The target is a bacterial thioredoxin-like fold domain-containing protein.

Target sequence: MGIVKIFYKDSCPMCPMAKKLKESLIEKDVGVVDFNVETVEGLAEATFYHVKAVPTVLVEDEKENWLGEWRGNVPHIEEVLTLVNGV

Starting nanobody, numbered sequentially along the chain: QVQLVETGGGLVQPGGSLRLSCTASGFHFSDHKYNWVRQAPGKGLEWLSSISGSGDRILYADSVKGRFTISRDNAKNTLYLQMNSLQPDDTAVYFCAKVRRLDHIPSPWYWGQGTQVTVSS

Predicted complex (target, then binder):
């Protein structure tokens, strides 16, 4: 089962849409972790994954292998579910 | 349960070197990405370096690139930070940390207790 990582910051116009995606994924029992890139933890994760724009949505498997991503935009939940369930 | 313990801190003169260790227990060390972070007196946290579970992807902050080397020994469940050319502004508490998996929303990392490094004449 895949894991969704969402990168955001507080003063981000498109990040409310990413928060709605997170809420919808949680309702479907999908594992989601979000990272505020203005914290040290979030900045470290963003640096590791070369996140240069927010919002960014990453999907990985349980061993941290890349499955897909959307950088600087928010995908439709169906796109995310296809990656999460396809593994 | 995962436990991270840093060792190897101490007092060193400017230009000196130290090697920090971080020993993990209670889990398979080799499946996890690890980080080094420091906090100087009266300052915020500063990320220093990350290493992937396989060891094949390593990143450094610009402030330490060329002076610090992260490495891991998966057989010993130990993460290392070799610190060379230390200067007084490297004085800080140094922490190792790893990403929590799936259910740890308030803080996405496990943190060690930290080890003090003091660089002074």
């Amino acid at each position: 089962m895949g894991i969704v990582k969402i990168f955001y910051k507080d003063s981000c116009p498109m990040c409310p849409m990413a928060k709605k995606l997170k809420e919808s994924l949680i309702e479907k029992d999908v594992g989601v972790v979000d990272f505020n890139v203005e914290t040290v933890e979030g900045l470290a994760e963003a640096t590791f994954y070369h996140v240069k724009a927010v919002p960014t949505v990453l999907v990985e498997d349980e061993k941290e292998n890349w499955l897909g991503e959307w950088r600087g935009n928010v995908p439709h939940i169906e796109e995310v579910l296809t990656l999460v369930n396809g593994v | 349960q995962v436990q991270l313990v840093e060792t190897g801190g101490g007092l060193v003169q400017p230009g000196g070197s130290l090697r920090l260790s971080c020993t993990a227990s209670g889990f398979h060390f080799s499946d996890h990405k690890y980080n080094w972070v420091r906090q100087a007196p009266g300052k915020g946290l500063e990320w220093l370096s990350s290493i992937s579970g396989s060891g094949d992807r390593i990143l450094y902050a610009d402030s330490v690139k060329g002076r610090f080397t992260i490495s891991r020994d998966n057989a010993k469940n130990t993460l290392y930070l070799q610190m060379n050319s230390l200067q007084p502004d490297d004085t800080a508490v140094y922490f190792c940390a790893k990403v929590r998996r799936l259910d740890h929303i308030p803080s996405p990392w496990y943190w060690g207790q930290g080890t003090q490094v003091t660089v002074s004449s």

All structures and binding outcomes described here are computational estimates, and none has been measured.

## Variant 1: L102K and W109L

With L102K and W109L, both in CDR3, the nanobody ranks worse than the starting design, which remains the template for further edits. Leu102 only grazes target residues Gly31 to Val33, whereas Trp109 lies against the target's helical Glu41 and Ala44. The variant cannot be placed reliably. Leucine may be too small to replace the indole, although the new lysine could also contribute.

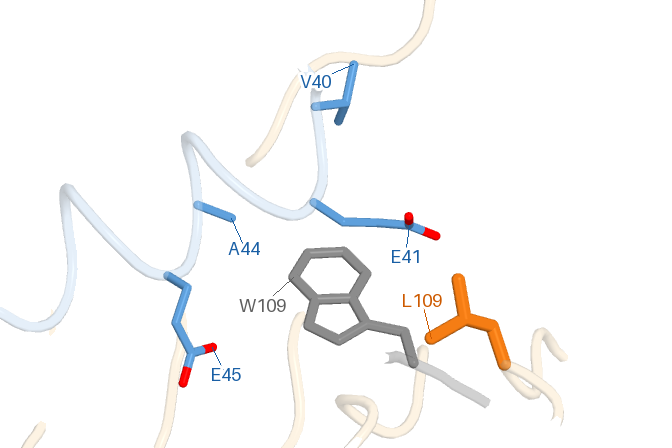
W109L near target Val40, Glu41, Ala44 and Glu45, with the old side chain gray, the new one orange and target residues blue. Dashes in these pictures mark polar contacts in a single prediction; the text follows the consensus of the predictions, so the two can differ.

## Variant 2: K33M and I105H

Pairing K33M in CDR1 with I105H in CDR3 is predicted to be harmful. Lys33 forms a salt bridge with target Glu45 and rests on target Phe48, while Ile105 has no consistent partner. No dependable pose emerges, but methionine's lack of charge is a plausible cause.

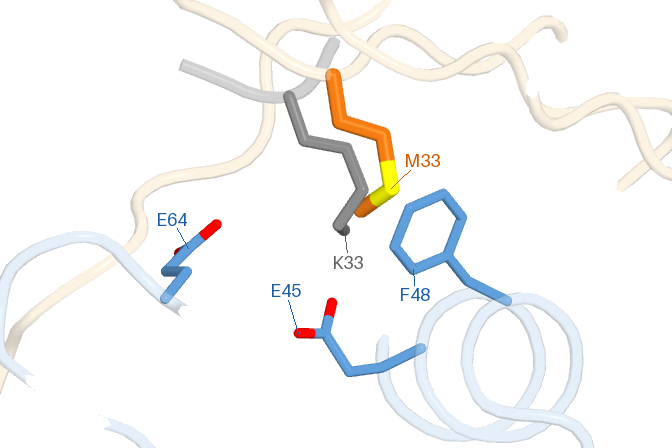
K33M beside target Glu45, Phe48 and Glu64.

## Variant 3: K33L and S107R

Computed binding goes down with K33L and S107R. Leucine likewise cannot form the salt bridge to target Glu45, and a long arginine replaces the small CDR3 serine that hydrogen-bonds to target Glu41. The variant's placement is uncertain, and either edit could be responsible.

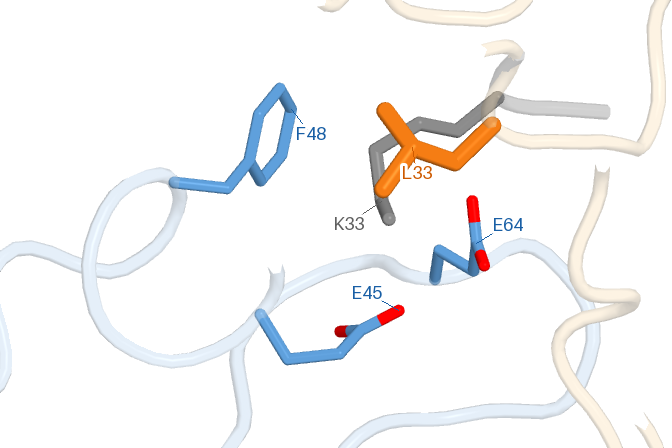
K33L, overlaid on the template's pose, with target Glu45, Phe48 and Glu64.

## Variant 4: L59E and P108Y

L59E and P108Y together are predicted to be harmless but no improvement, so the template stays. In CDR2, Leu59 covers target Thr47 and Phe48; glutamate keeps the latter contact and hydrogen-bonds to target His50. In CDR3, Tyr108 loses proline's packing against target Phe35 and Glu41. The pose shifts, and binder Ser107 and Trp111 each lose a contact with that glutamate, so gains and losses may cancel.

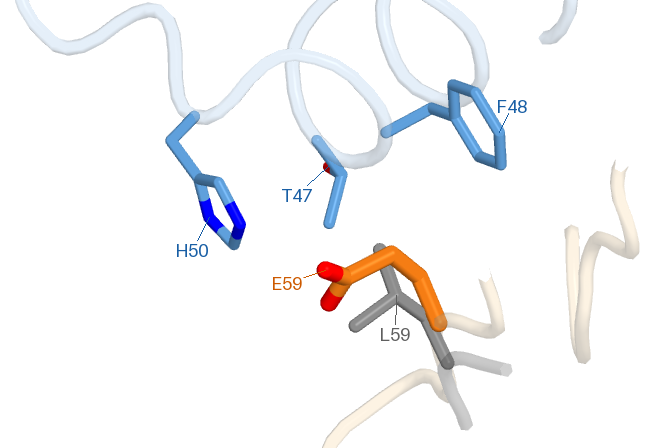
L59E with target Thr47, Phe48 and His50.

## Variant 5: R101Y and D103P

The CDR3 edits R101Y and D103P give a predicted gain, and both enter the template. Arg101 hydrogen-bonds to the backbone of target Glu62; tyrosine instead lies against target Ile3, Lys5 and Val33 and hydrogen-bonds to Glu64. Asp103 has no stable contact, whereas proline meets the target's helical Ile26. Added nonpolar contact at either position, or a stiffer loop, could explain the gain.

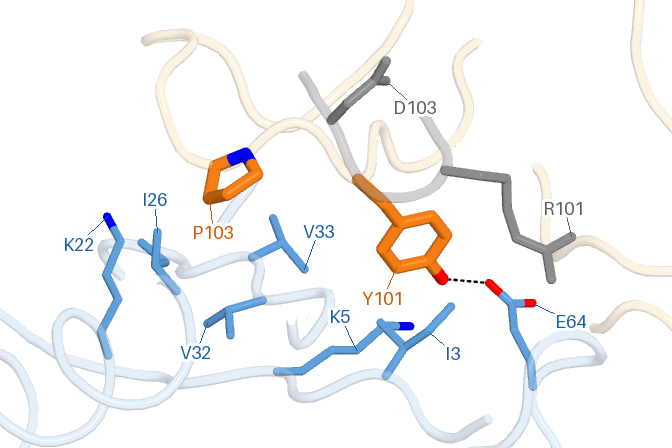
R101Y and D103P among target Ile3, Lys5, Lys22, Ile26, Val32, Val33 and Glu64.

## Variant 6: S107Y and W109N

A large predicted loss follows S107Y and W109N. In this template Ser107 only brushes target Glu41, but Trp109 packs against target Glu41 and Ala44 and hydrogen-bonds to Glu45. The variant has no credible pose. Asparagine probably leaves this helix uncovered, and tyrosine may crowd it.

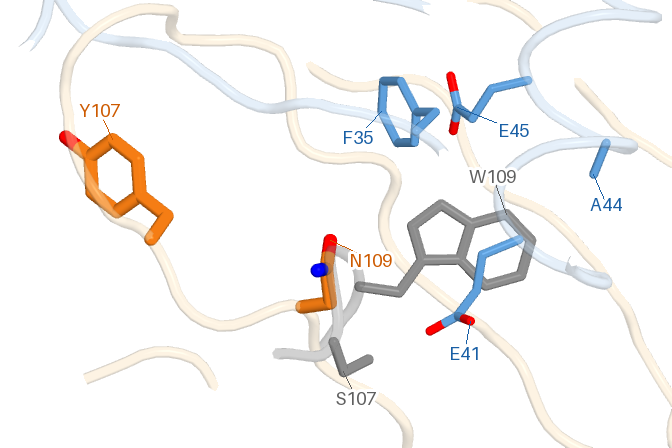
W109N and S107Y, overlaid on the template's pose, with target Phe35, Glu41, Ala44 and Glu45.

## Variant 7: Y34M and Y101R

Y34M and the reversion Y101R make a better predicted binder, which becomes the template. Arg101 gives up tyrosine's contacts with target Lys5 and Val33, keeps Ile3, regains the bond to the Glu62 backbone and forms a salt bridge with Glu64. A cation suits this acidic loop, though binder Pro108 loses its packing on target Phe35 and Glu41. Neither residue at CDR1 position 34 steadily touches the target, but an indirect contribution remains possible.

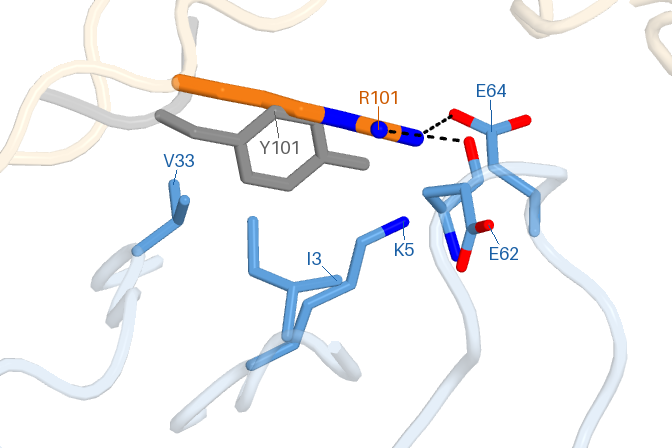
Y101R with target Ile3, Lys5, Val33, Glu62 and Glu64.

## Variant 8: R57W and H104M

The variant carrying R57W and H104M ranks far worse. Arg57 in CDR2 lies along target Phe48 and hydrogen-bonds to its backbone and to target His50; tryptophan retains only the packing. In CDR3, Met104 loses histidine's contact with target Ile26. The missing hydrogen bonds at the end of the target helix are a likely, though unisolated, cause.

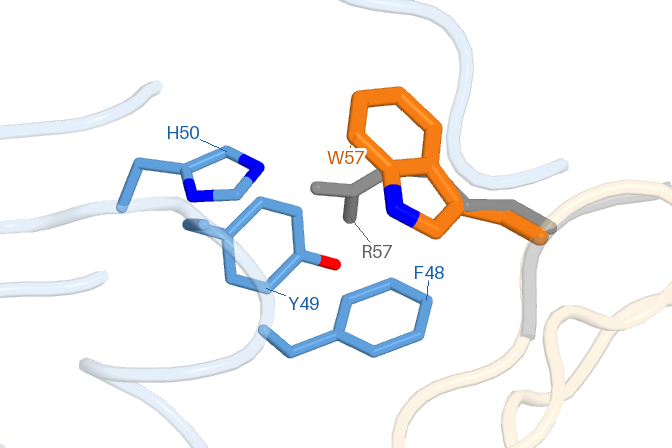
R57W beside target Phe48, Tyr49 and His50.

## Variant 9: R101Y and H104T

R101Y with H104T leaves computed binding about level, and neither is kept. Tyr101 again trades arginine's salt bridge with target Glu64 for a hydrogen bond and broader strand packing, while Thr104 loses target Ile26. Binder Pro108 recovers its contacts as framework Trp111 leaves target Val40. The result suggests that position 101 accepts either residue and that the His104 contact is dispensable.

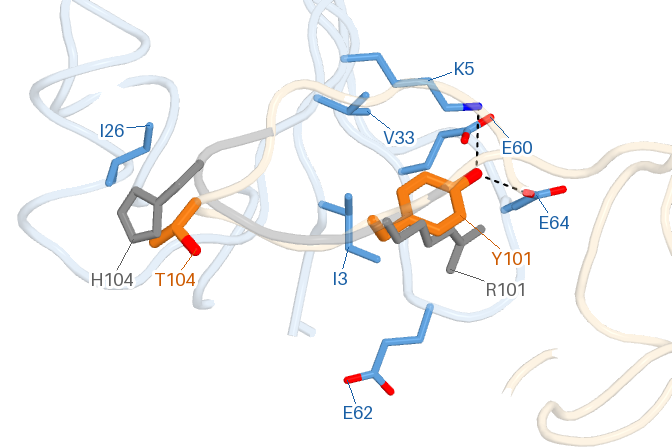
R101Y and H104T among target Ile3, Lys5, Ile26, Val33, Glu60, Glu62 and Glu64.

## Variant 10: R57G and H104F

R57G and H104F yield a poorer predicted binder. Gly57 scarcely reaches target Phe48 and makes neither of arginine's hydrogen bonds, whereas Phe104 preserves the contact with target Ile26. Binder Pro108 and Trp111 change as they do in the neutral variant 9, which points toward the missing arginine as the cause.

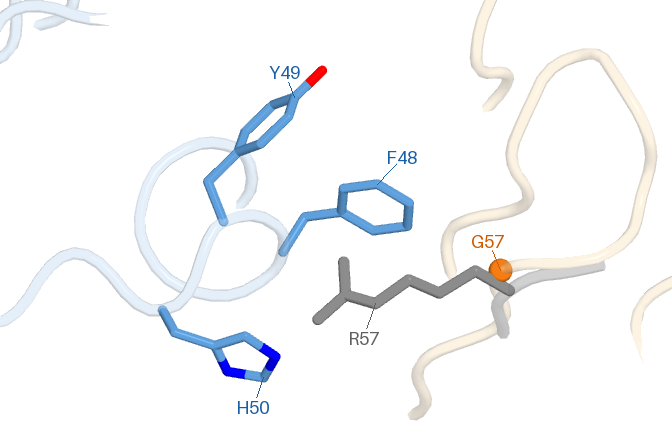
R57G beside target Phe48, Tyr49 and His50.

## Variant 11: R57E and W109H

Computed binding falls sharply with R57E and W109H. No reliable complex is obtained, so the explanation rests on the template's contacts. Glutamate cannot donate arginine's hydrogen bond to the backbone of target Phe48, and histidine offers target Glu41 and Ala44 a smaller ring than tryptophan does.

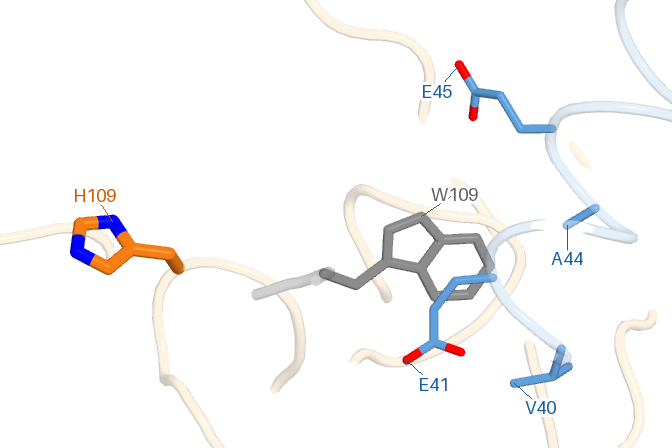
W109H, overlaid on the template's pose, with target Val40, Glu41, Ala44 and Glu45.

## Variant 12: K33W and W109N

Combining K33W with W109N is predicted to be very harmful. The edits remove both the charge that pairs with target Glu45 and the indole that covers target Glu41 and Ala44. The binding mode is unresolved, perhaps because two holds on the same helix disappear together.

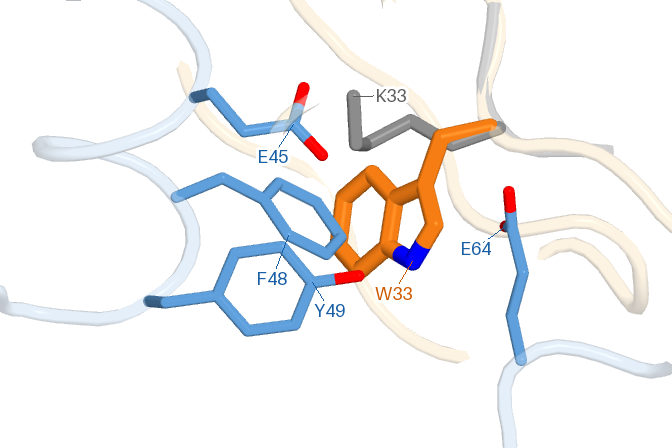
K33W, overlaid on the template's pose, with target Glu45, Phe48, Tyr49 and Glu64.

## Variant 13: S52D and S107R

With S52D and S107R, the design ranks much worse. Ser52 in CDR2 lightly touches target Phe48, and Ser107 now sits against target Val33. The variant finds no convincing position. Aspartate may be ill suited beside an aromatic ring, or arginine may not fit where serine does.

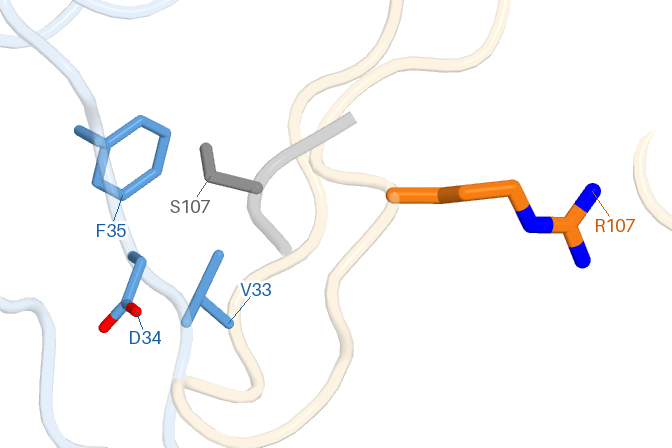
S107R, overlaid on the template's pose, with target Val33, Asp34 and Phe35.

## Variant 14: V99A and I105Y

V99A and I105Y, both in CDR3, bring a large predicted gain and are carried forward. Ala99 keeps valine's contact with target Phe35, and Tyr105, like isoleucine, has no steady partner. Elsewhere, Arg101 gains a backbone-to-backbone hydrogen bond with target Val32, and Pro103 gains packing against target Ile26 and Val32. Framework Trp47 and Trp111 lose target Thr47 and Val40, respectively. The smaller alanine may let CDR3 settle against the target strand, although tyrosine could also reshape the loop.

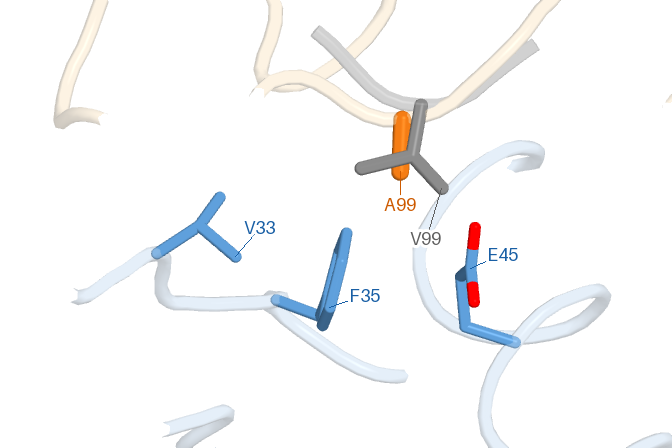
V99A with target Val33, Phe35 and Glu45.

## Variant 15: A99V and L102Y

A99V together with L102Y sends computed binding steeply down. Val99 touches target Val33 as well as Phe35, and Tyr102 rests on target Gly31, which leucine only skims. However, Arg101 loses its contacts with target Glu62, and Trp109 its hydrogen bond to target Glu45. Extra bulk at either position may displace these neighbours.

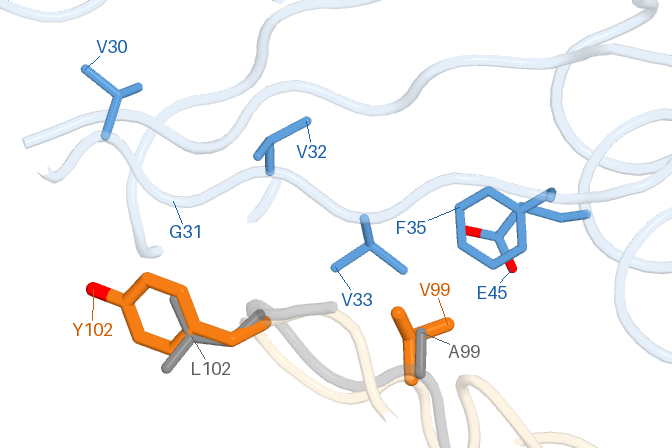
L102Y and A99V among target Val30, Gly31, Val32, Val33, Phe35 and Glu45.

## Variant 16: D31N and A99Y

D31N and A99Y produce a far poorer predicted binder. Asn31 in CDR1 keeps aspartate's contact with target Lys63. Tyr99 reaches target Lys5 and Val33 in addition to Phe35, yet target Val32 loses both its backbone bond to Arg101 and its packing with Pro103, and binder Lys33 parts from target Tyr49. A large residue at 99 plausibly props the loop away from the strand.

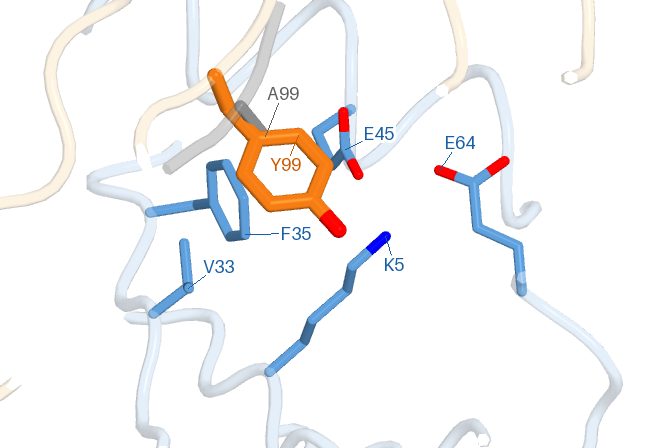
A99Y with target Lys5, Val33, Phe35, Glu45 and Glu64.

## Variant 17: D56S and P103V

D56S and P103V result in a predicted loss. CDR2 position 56 has no stable target contact before or after. Val103 keeps proline's packing on target Val32, adds a backbone hydrogen bond there and reaches target Val33, but gives up Ile26. These contacts do not clearly explain the loss; proline's rigidity may matter.

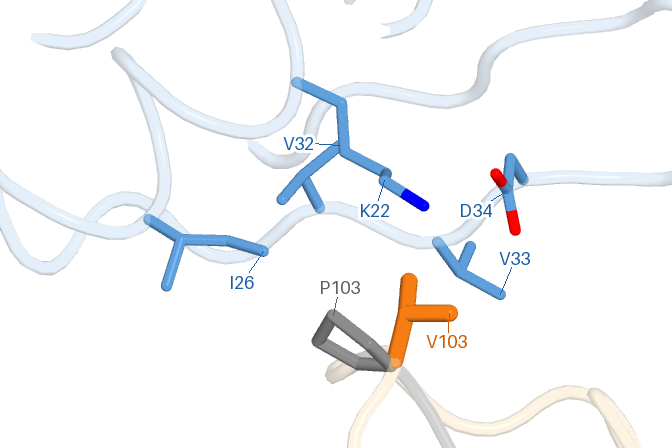
P103V with target Lys22, Ile26, Val32, Val33 and Asp34.

## The final design and the target's preferences

Variant 14 is the best design overall. It carries Y34M, V99A, D103P and I105Y, ranks far better than the start and has a confidently predicted interface.

Final sequence: QVQLVETGGGLVQPGGSLRLSCTASGFHFSDHKMNWVRQAPGKGLEWLSSISGSGDRILYADSVKGRFTISRDNAKNTLYLQMNSLQPDDTAVYFCAKARRLPHYPSPWYWGQGTQVTVSS

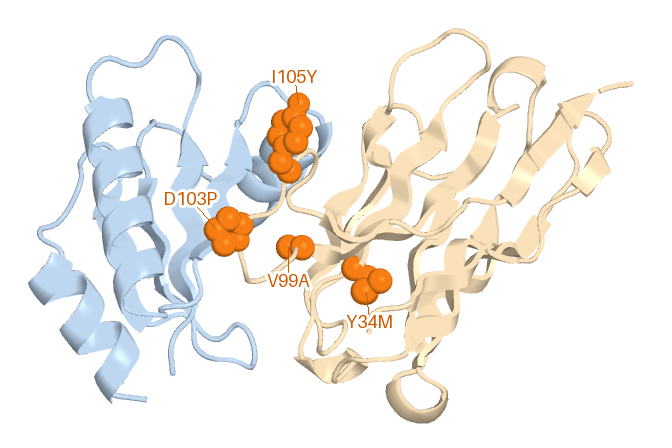
The whole final complex, with the target pale blue, the binder pale orange and side chains that differ from the start as orange spheres.

Because every variant pairs two edits, preferences at single positions remain inferences. Along the target's helical stretch from Val40 to Tyr49, the predictions favor a positive Lys33 opposite target Glu45, a broad aromatic Trp109 over target Glu41 and Ala44, and a long hydrogen-bond donor, Arg57, at target Phe48 and His50. Binder Leu45, Trp47, Leu59 and Trp111 supply the surrounding packing.

At the target strand from Val32 to Phe35, they favor a close-fitting CDR3, with a small alanine at 99, proline at 103 against target Ile26, and arginine or tyrosine at 101 to combine packing with polar bonds to the acidic loop. They argue against uncharged residues at binder position 33, replacing Arg57, shrinking Trp109, and adding bulk at 99 or 107. At 99 in particular, larger side chains touch more of the target, yet the designs that carry them rank much lower.